Interviewer: The target is CdiI from Pseudomonas aeruginosa.

Its sequence is: MPERVGLSGWAWRSSSPVAVISRSLDEMVGICGDFELSEDGLDEFHFAVYRYVGKYFLLLRYFNYPGEGDVFMHDGEFDSEALFGFLSGIGLSESDVSWMLREGNG

The starting minibinder is: MDVRKLMEEEGFDSSPVSDRLFDLLNDFAEGEGRPADIKAELRKMSLDELFSLKEFFKDAAAEETGTDSFAAKTFSYIVASVIMDALN

Folding the sequences together gives this model.
Amino acid sequence: MPERVGLSGWAWRSSSPVAVISRSLDEMVGICGDFELSEDGLDEFHFAVYRYVGKYFLLLRYFNYPGEGDVFMHDGEFDSEALFGFLSGIGLSESDVSWMLREGNG
Amino acid sequence: MDVRKLMEEEGFDSSPVSDRLFDLLNDFAEGEGRPADIKAELRKMSLDELFSLKEFFKDAAAEETGTDSFAAKTFSYIVASVIMDALN
Repeated sequence: MPERVGLSGWAWRSSSPVAVISRSLDEMVGICGDFELSEDGLDEFHFAVYRYVGKYFLLLRYFNYPGEGDVFMHDGEFDSEALFGFLSGIGLSESDVSWMLREGNG
Repeated sequence: MDVRKLMEEEGFDSSPVSDRLFDLLNDFAEGEGRPADIKAELRKMSLDELFSLKEFFKDAAAEETGTDSFAAKTFSYIVASVIMDALN
């Protein structure tokens, strides 16, 4: 079961987008709960960080971007089985993924 | 999506973007390559250049449709990860 955790340990240097989720922010709130807010000095974004099977998953969505959000994982941790297990655990499915990193490129 | 062509069409000053970075972005838009290689090239750019590039890709994502909009959005997120690392 994915566990919601804080952002304080997230390693931005070693993280990359691995998937795009074809759900709106409102749909995501309905499925997996409220998101936290932050900003990068230019734009504000919603986020949530989870721990699952010894890996971290960041859901990230900038304000005013087109409707889809991204999943980030730490470099070298991407594995499609782990990603789909995470998504299932928060109430999503493979059909919600509009793009995913190729296995071995993460 | 051809990132160099898009920058030319929008009048974006691409002089800070290396030929290698263009190749990596174009490859990634076609499903090839690694985000880590893109990030390595982005780390060579100044913070001001990175903010400009992020905004360029954000604007492109709003203007394009289909796979080009998706690619541009993903690029802005990759740039954002490099910015976030530099700020934290």

All structures and binding effects discussed here are computed predictions rather than measurements.

The first step changes binder Gly31 to Tyr and Ala36 to Lys. What happens?

Designer: Predicted affinity stays about level, so the starting design remains the baseline. Gly31, in a loop, only grazes target Arg102 and Asn105, while tyrosine there rests against target Trp99. Lys36, in helix 3, hardly reaches the target. The new aromatic contact brings no evident net benefit.

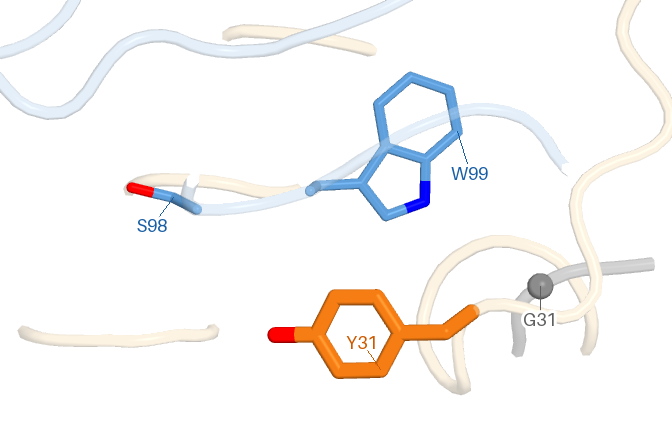
Binder Gly31 to Tyr beside target Ser98 and Trp99, with the old side chain gray, the new one orange and target residues blue. Each close-up shows one of several predicted models, with close polar atoms joined by dashes; only those that persist from model to model count as bonds in the text.

Interviewer: What about Phe70 to Asp with Tyr77 to Ile, both in the binder's helix 5?

Designer: Computed binding goes down, and neither is kept. Tyr77 lies against target Tyr62, Tyr65, Asp70 and Phe72, while Phe70 brushes target Glu68. An aspartate near that glutamate might be repelled, but the mutant has no reliable pose to check this against.

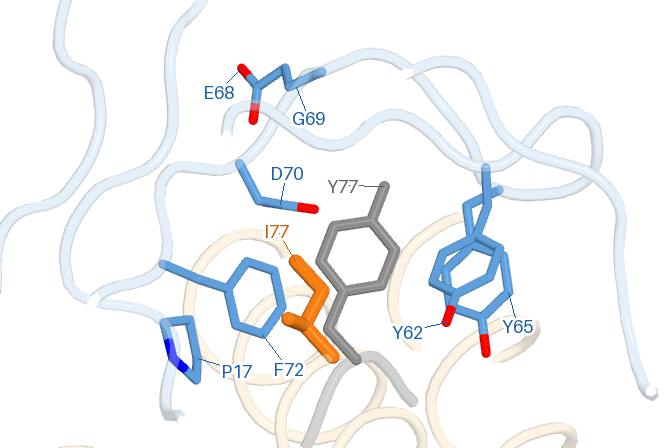
Binder Tyr77 to Ile, with target Tyr62, Tyr65, Asp70 and Phe72.

Interviewer: And binder Met84 to Leu alone, further along that helix?

Designer: Predicted affinity rises, making this the new baseline. Both side chains touch target Trp12, Asp40 and Phe45, so their contacts don't explain the gain. Leucine is less flexible and may be cheaper to hold in place.

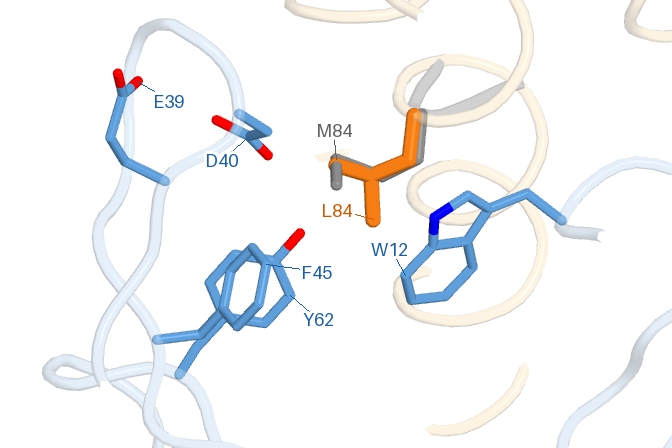
Binder Met84 to Leu, near target Trp12, Asp40 and Phe45.

Interviewer: Next the binder takes Tyr77 to Ile together with Ala80 to Lys.

Designer: That design is predicted to bind more tightly, and both mutations carry forward. Ala80 touches only target Tyr62, whereas lysine also reaches target Leu42 and forms salt bridges with Asp40 and Asp43. Ile77 gives up a hydrogen bond to the target backbone but keeps its aromatic neighbours. The pose shifts, and binder Ala29 and Gly31 gain backbone hydrogen bonds to target Trp99 and Arg102, respectively. Matching the acidic patch plausibly helps, though neither mutation is tested alone.

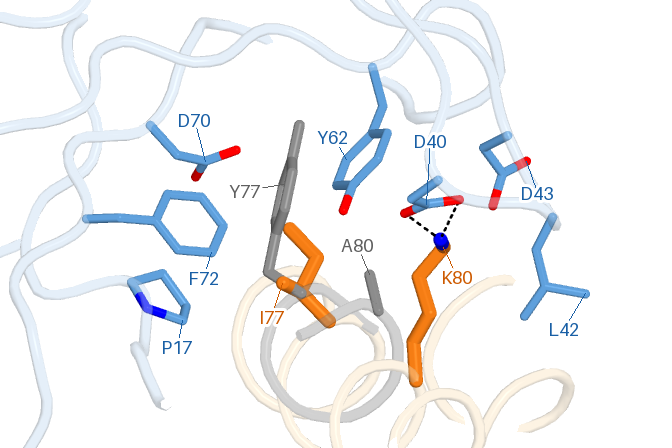
Binder Tyr77 to Ile and Ala80 to Lys, with target Asp40, Asp43, Tyr62 and Phe72.

Interviewer: How does the binder fare with Ala61 to Glu and Ile77 to Leu?

Designer: Predicted affinity falls sharply, so the baseline stands. Ala61, in helix 4, just grazes target Pro66, but glutamate puts a negative charge near target Glu68. In a shifted pose, Leu77 leaves the target's Tyr62, Tyr65 and Phe72 for Val20, Asp70 and Trp99. Repulsion, lost aromatic packing or both could be responsible.

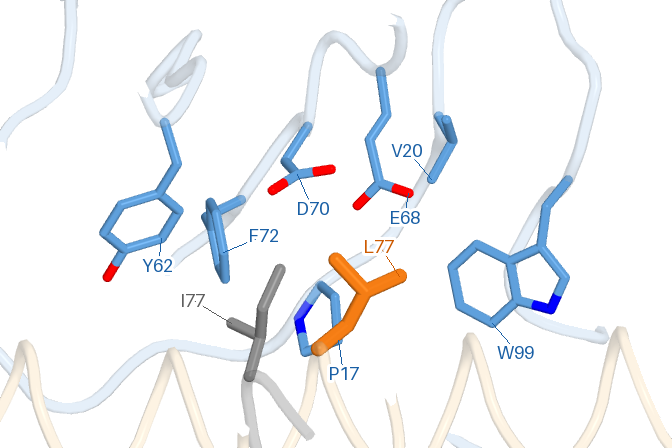
Binder Ile77 to Leu, among target Pro17, Val20, Tyr62, Phe72 and Trp99.

Interviewer: What do binder Phe70 to Tyr and Lys80 to Ser do?

Designer: Computed binding goes down a long way, and the pair is dropped. Serine cannot reproduce the salt bridges of Lys80, and tyrosine adds a hydroxyl where Phe70 meets target Val20 and Trp99. Without a trustworthy pose, these remain only possible causes.

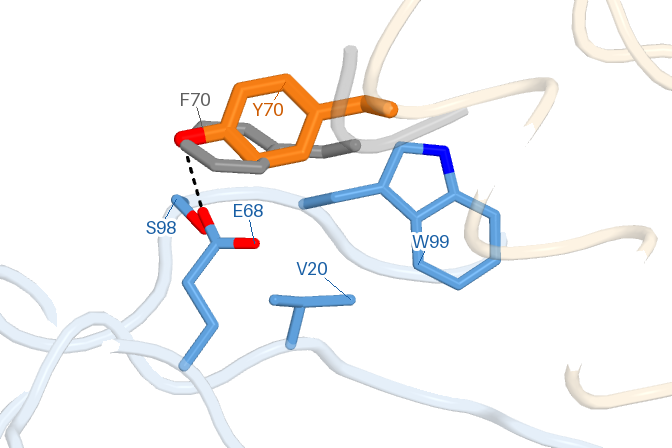
Binder Phe70 to Tyr, with target Val20, Glu68, Ser98 and Trp99.

Interviewer: Suppose the binder has Phe70 to Lys and Thr74 to Leu.

Designer: Computed binding goes up, and both join the baseline. Lys70 still lies along target Val20 and Trp99, and adds hydrogen bonding to target Ser98. Leu74 keeps threonine's contacts with target Pro17 and Trp99 and extends to Val20. A larger nonpolar side chain probably suits that hydrophobic patch, but the two contributions can't be separated.

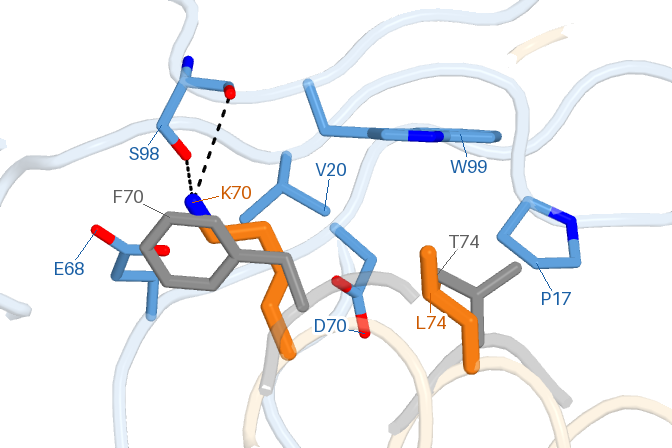
Binder Phe70 to Lys and Thr74 to Leu, with target Pro17, Val20, Ser98 and Trp99.

Interviewer: Staying in the binder's helix 5, what of Lys73 to Leu and Ile78 to Tyr?

Designer: The design is predicted to bind much more weakly and is set aside. Leu73 touches target Val20 but forfeits lysine's salt bridge to target Asp70 and its hydrogen bond to the Glu68 backbone. Tyr78 keeps the contact with target Pro17 and bonds to its backbone. The lost polar pairing may outweigh those additions, or the ring may be too bulky.

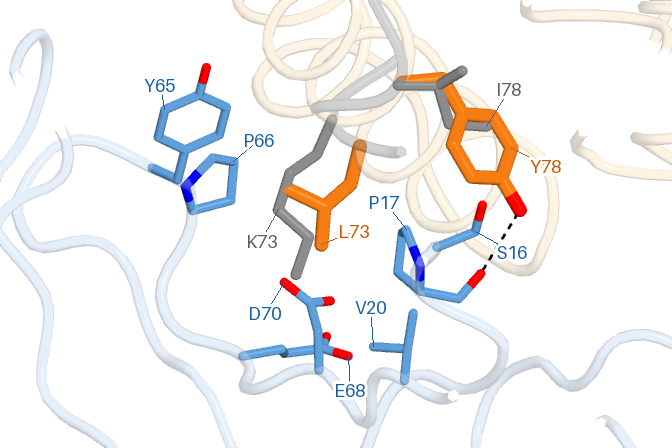
Binder Lys73 to Leu and Ile78 to Tyr, with target Pro17, Val20, Glu68 and Asp70.

Interviewer: And binder Ala29 to Met with Ala61 to Asp?

Designer: Predicted affinity falls steeply, so both alanines stay. The pose moves, position 29 in helix 2 loses its backbone hydrogen bond to target Trp99, and binder Phe28 comes away from target Trp99 and Leu101. Asp61 trades alanine's packing against target Pro66 for a glancing contact with Tyr65. Either mutation could be displacing the binder.

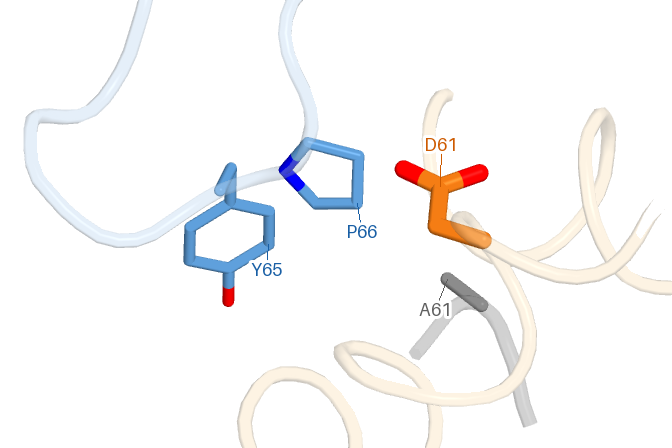
Binder Ala61 to Asp, beside target Tyr65 and Pro66.

Interviewer: What follows from binder Lys73 to His and Ile78 to Leu?

Designer: Computed binding is essentially unchanged, and the baseline holds. Histidine replaces the salt bridge to target Asp70 with a hydrogen bond, and leucine touches target Pro17 as isoleucine does. Each seems to preserve enough of the original chemistry.

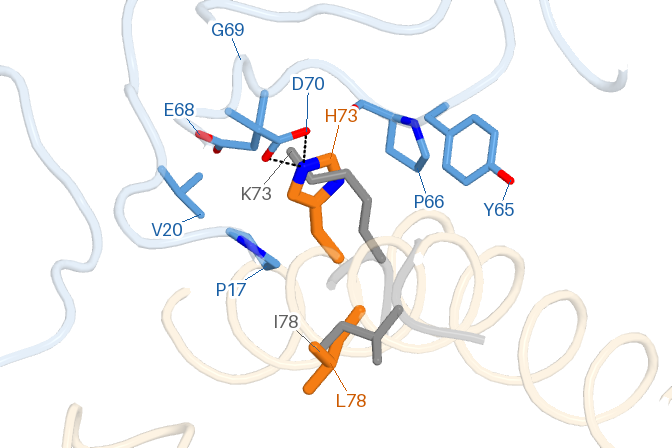
Binder Lys73 to His and Ile78 to Leu, with target Pro17, Pro66 and Asp70.

Interviewer: This step changes binder Gly31 to Glu and Lys39 to Asn.

Designer: There is a large fall in predicted affinity, and neither is retained. Glu31 touches target Trp99 but loses glycine's backbone bond to target Arg102. In helix 3, Lys39 bonds to target Ser14, Ser15 and Ser16 and pairs with Asp75, while the shorter, neutral asparagine manages only a hydrogen bond to Asp75. Both losses could matter.

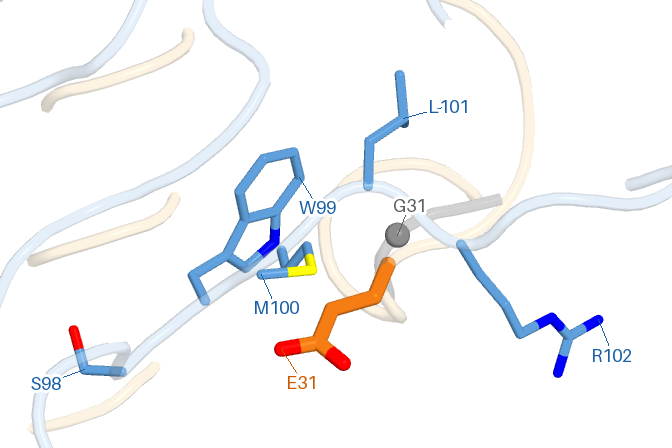
Binder Gly31 to Glu, near target Trp99 and Arg102.

Interviewer: How about binder Phe51 to Asn and Leu84 to Pro?

Designer: Computed binding goes down heavily, leaving the baseline as it is. Phe51, in helix 4, and Leu84 both cover target Leu42, and neither replacement holds a steady contact. Proline may also distort helix 5, since it lacks the backbone hydrogen that helices use.

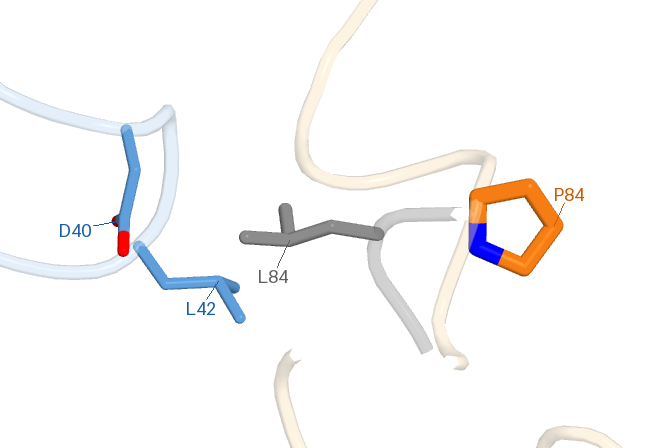
Binder Leu84 to Pro, with target Asp40 and Leu42.

Interviewer: And binder Glu32 to Pro with Ile83 to Met?

Designer: That version is predicted to bind far more weakly and is discarded. Proline removes the loop's salt bridge to target Arg102, and the nearby backbone bonds to target Trp99 and Arg102 disappear too. Position 83 only skims target Leu42 before and after, so the loop mutation is the likelier cause.

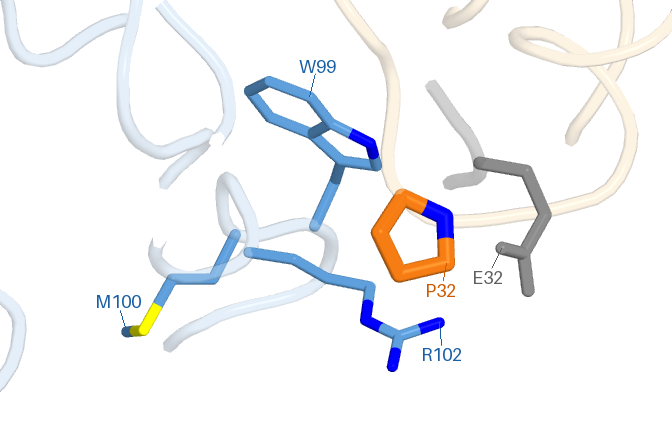
Binder Glu32 to Pro near target Trp99 and Arg102, with the old binder laid onto the new pose.

Interviewer: What comes of binder Ala36 to Ile and Ser81 to Gln?

Designer: Predicted affinity rises, and the baseline takes both. Ser81 has no lasting target contact, but the longer glutamine reaches from helix 5 to hydrogen-bond with target Ser15. Position 36 has no steady partner either way. That points toward Gln81, although an indirect effect of Ile36 remains possible.

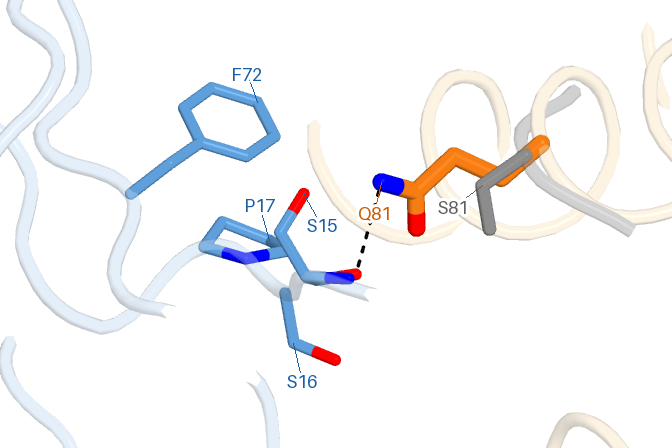
Binder Ser81 to Gln, with target Ser15, Ser16, Pro17 and Phe72.

Interviewer: Then come binder Ala72 to Leu and Lys80 to His.

Designer: Computed binding goes up, so both are adopted. His80 exchanges lysine's salt bridges for hydrogen bonds to target Asp40 and Tyr62, while still resting against target Leu42 and Tyr62. Position 72, also in helix 5, makes no stable target contact as either residue. Salt bridges at 80 are apparently dispensable when a side chain can both bond and pack, though Leu72 may share the credit.

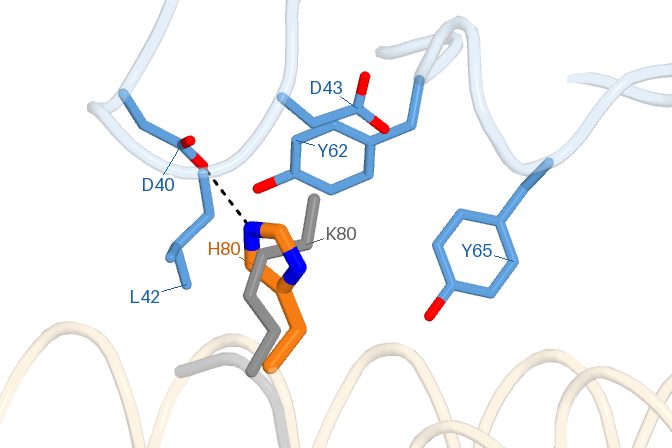
Binder Lys80 to His, with target Asp40, Leu42, Asp43 and Tyr62.

Interviewer: What about binder Gly31 to Tyr, now with Leu74 to Ser?

Designer: Predicted affinity falls a great deal, and the pair is rejected. Small, polar serine loses most of leucine's packing against target Pro17, Val20 and Trp99. Tyr31 touches target Trp99 and Arg102 but lacks glycine's backbone bond. In the first step there is no such bond to lose, so tyrosine could cost more here.

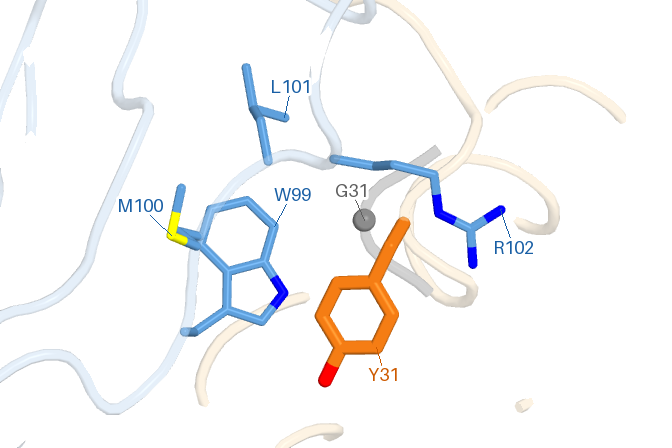
Binder Gly31 to Tyr, beside target Trp99 and Arg102.

Interviewer: And binder Gly31 to Glu with Ser76 to Ile?

Designer: It is predicted to bind much more weakly, so the baseline is unchanged. Glu31 again swaps the backbone bond to target Arg102 for contact with Trp99. Ile76, in helix 5, still touches target Tyr65 but has no hydroxyl to keep serine's hydrogen bond. Either loss may contribute.

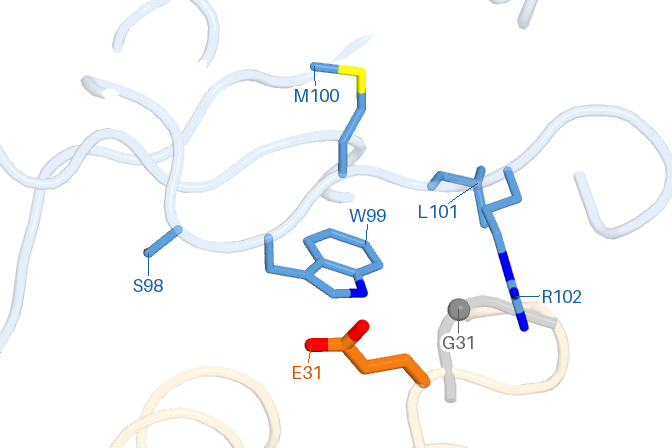
Binder Gly31 to Glu, with target Trp99, Leu101 and Arg102.

Interviewer: Which design comes out best overall?

Designer: The one combining Ala36 to Ile, Phe70 to Lys, Ala72 to Leu, Thr74 to Leu, Tyr77 to Ile, Ala80 to His, Ser81 to Gln and Met84 to Leu. Its predicted affinity is far above the starting design's, and its interface is modelled with confidence.

Its sequence is: MDVRKLMEEEGFDSSPVSDRLFDLLNDFAEGEGRPIDIKAELRKMSLDELFSLKEFFKDAAAEETGTDSKALKLFSIIVHQVILDALN

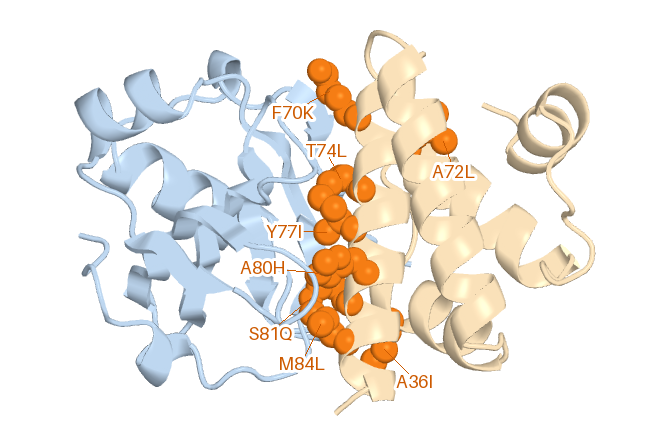
The final complex, with the target pale blue, the binder pale orange and side chains that differ from the start as orange spheres.

Interviewer: So what does this target want from a binder?

Designer: The predictions favor a nonpolar face on helix 5: Leu74 against target Pro17, Val20 and Trp99, Ile77 against target Tyr62, Tyr65 and Phe72, and isoleucine or leucine at 78. Binder Leu84 and Phe51 cover target Leu42.

Around that face, they favor polar side chains with specific partners. These are Lys70 by target Glu68 and Ser98, lysine or histidine at 73 for target Asp70, Ser76 for target Tyr65, and His80 for target Asp40 and Tyr62. Binder Gln81 bonds to target Tyr62 in the final model. Elsewhere, binder Lys39 meets the target's serines and Asp75, Phe28 covers target Trp99 and Leu101, and Gly31 and Glu32 hold target Arg102.

They disfavor acids at binder position 61, proline at 32 or 84, serine at 74 or 80, leucine at 73 or 77, and replacing Gly31 once its backbone bond has formed. Each of these warnings comes from paired mutations, so blaming any single residue is an inference.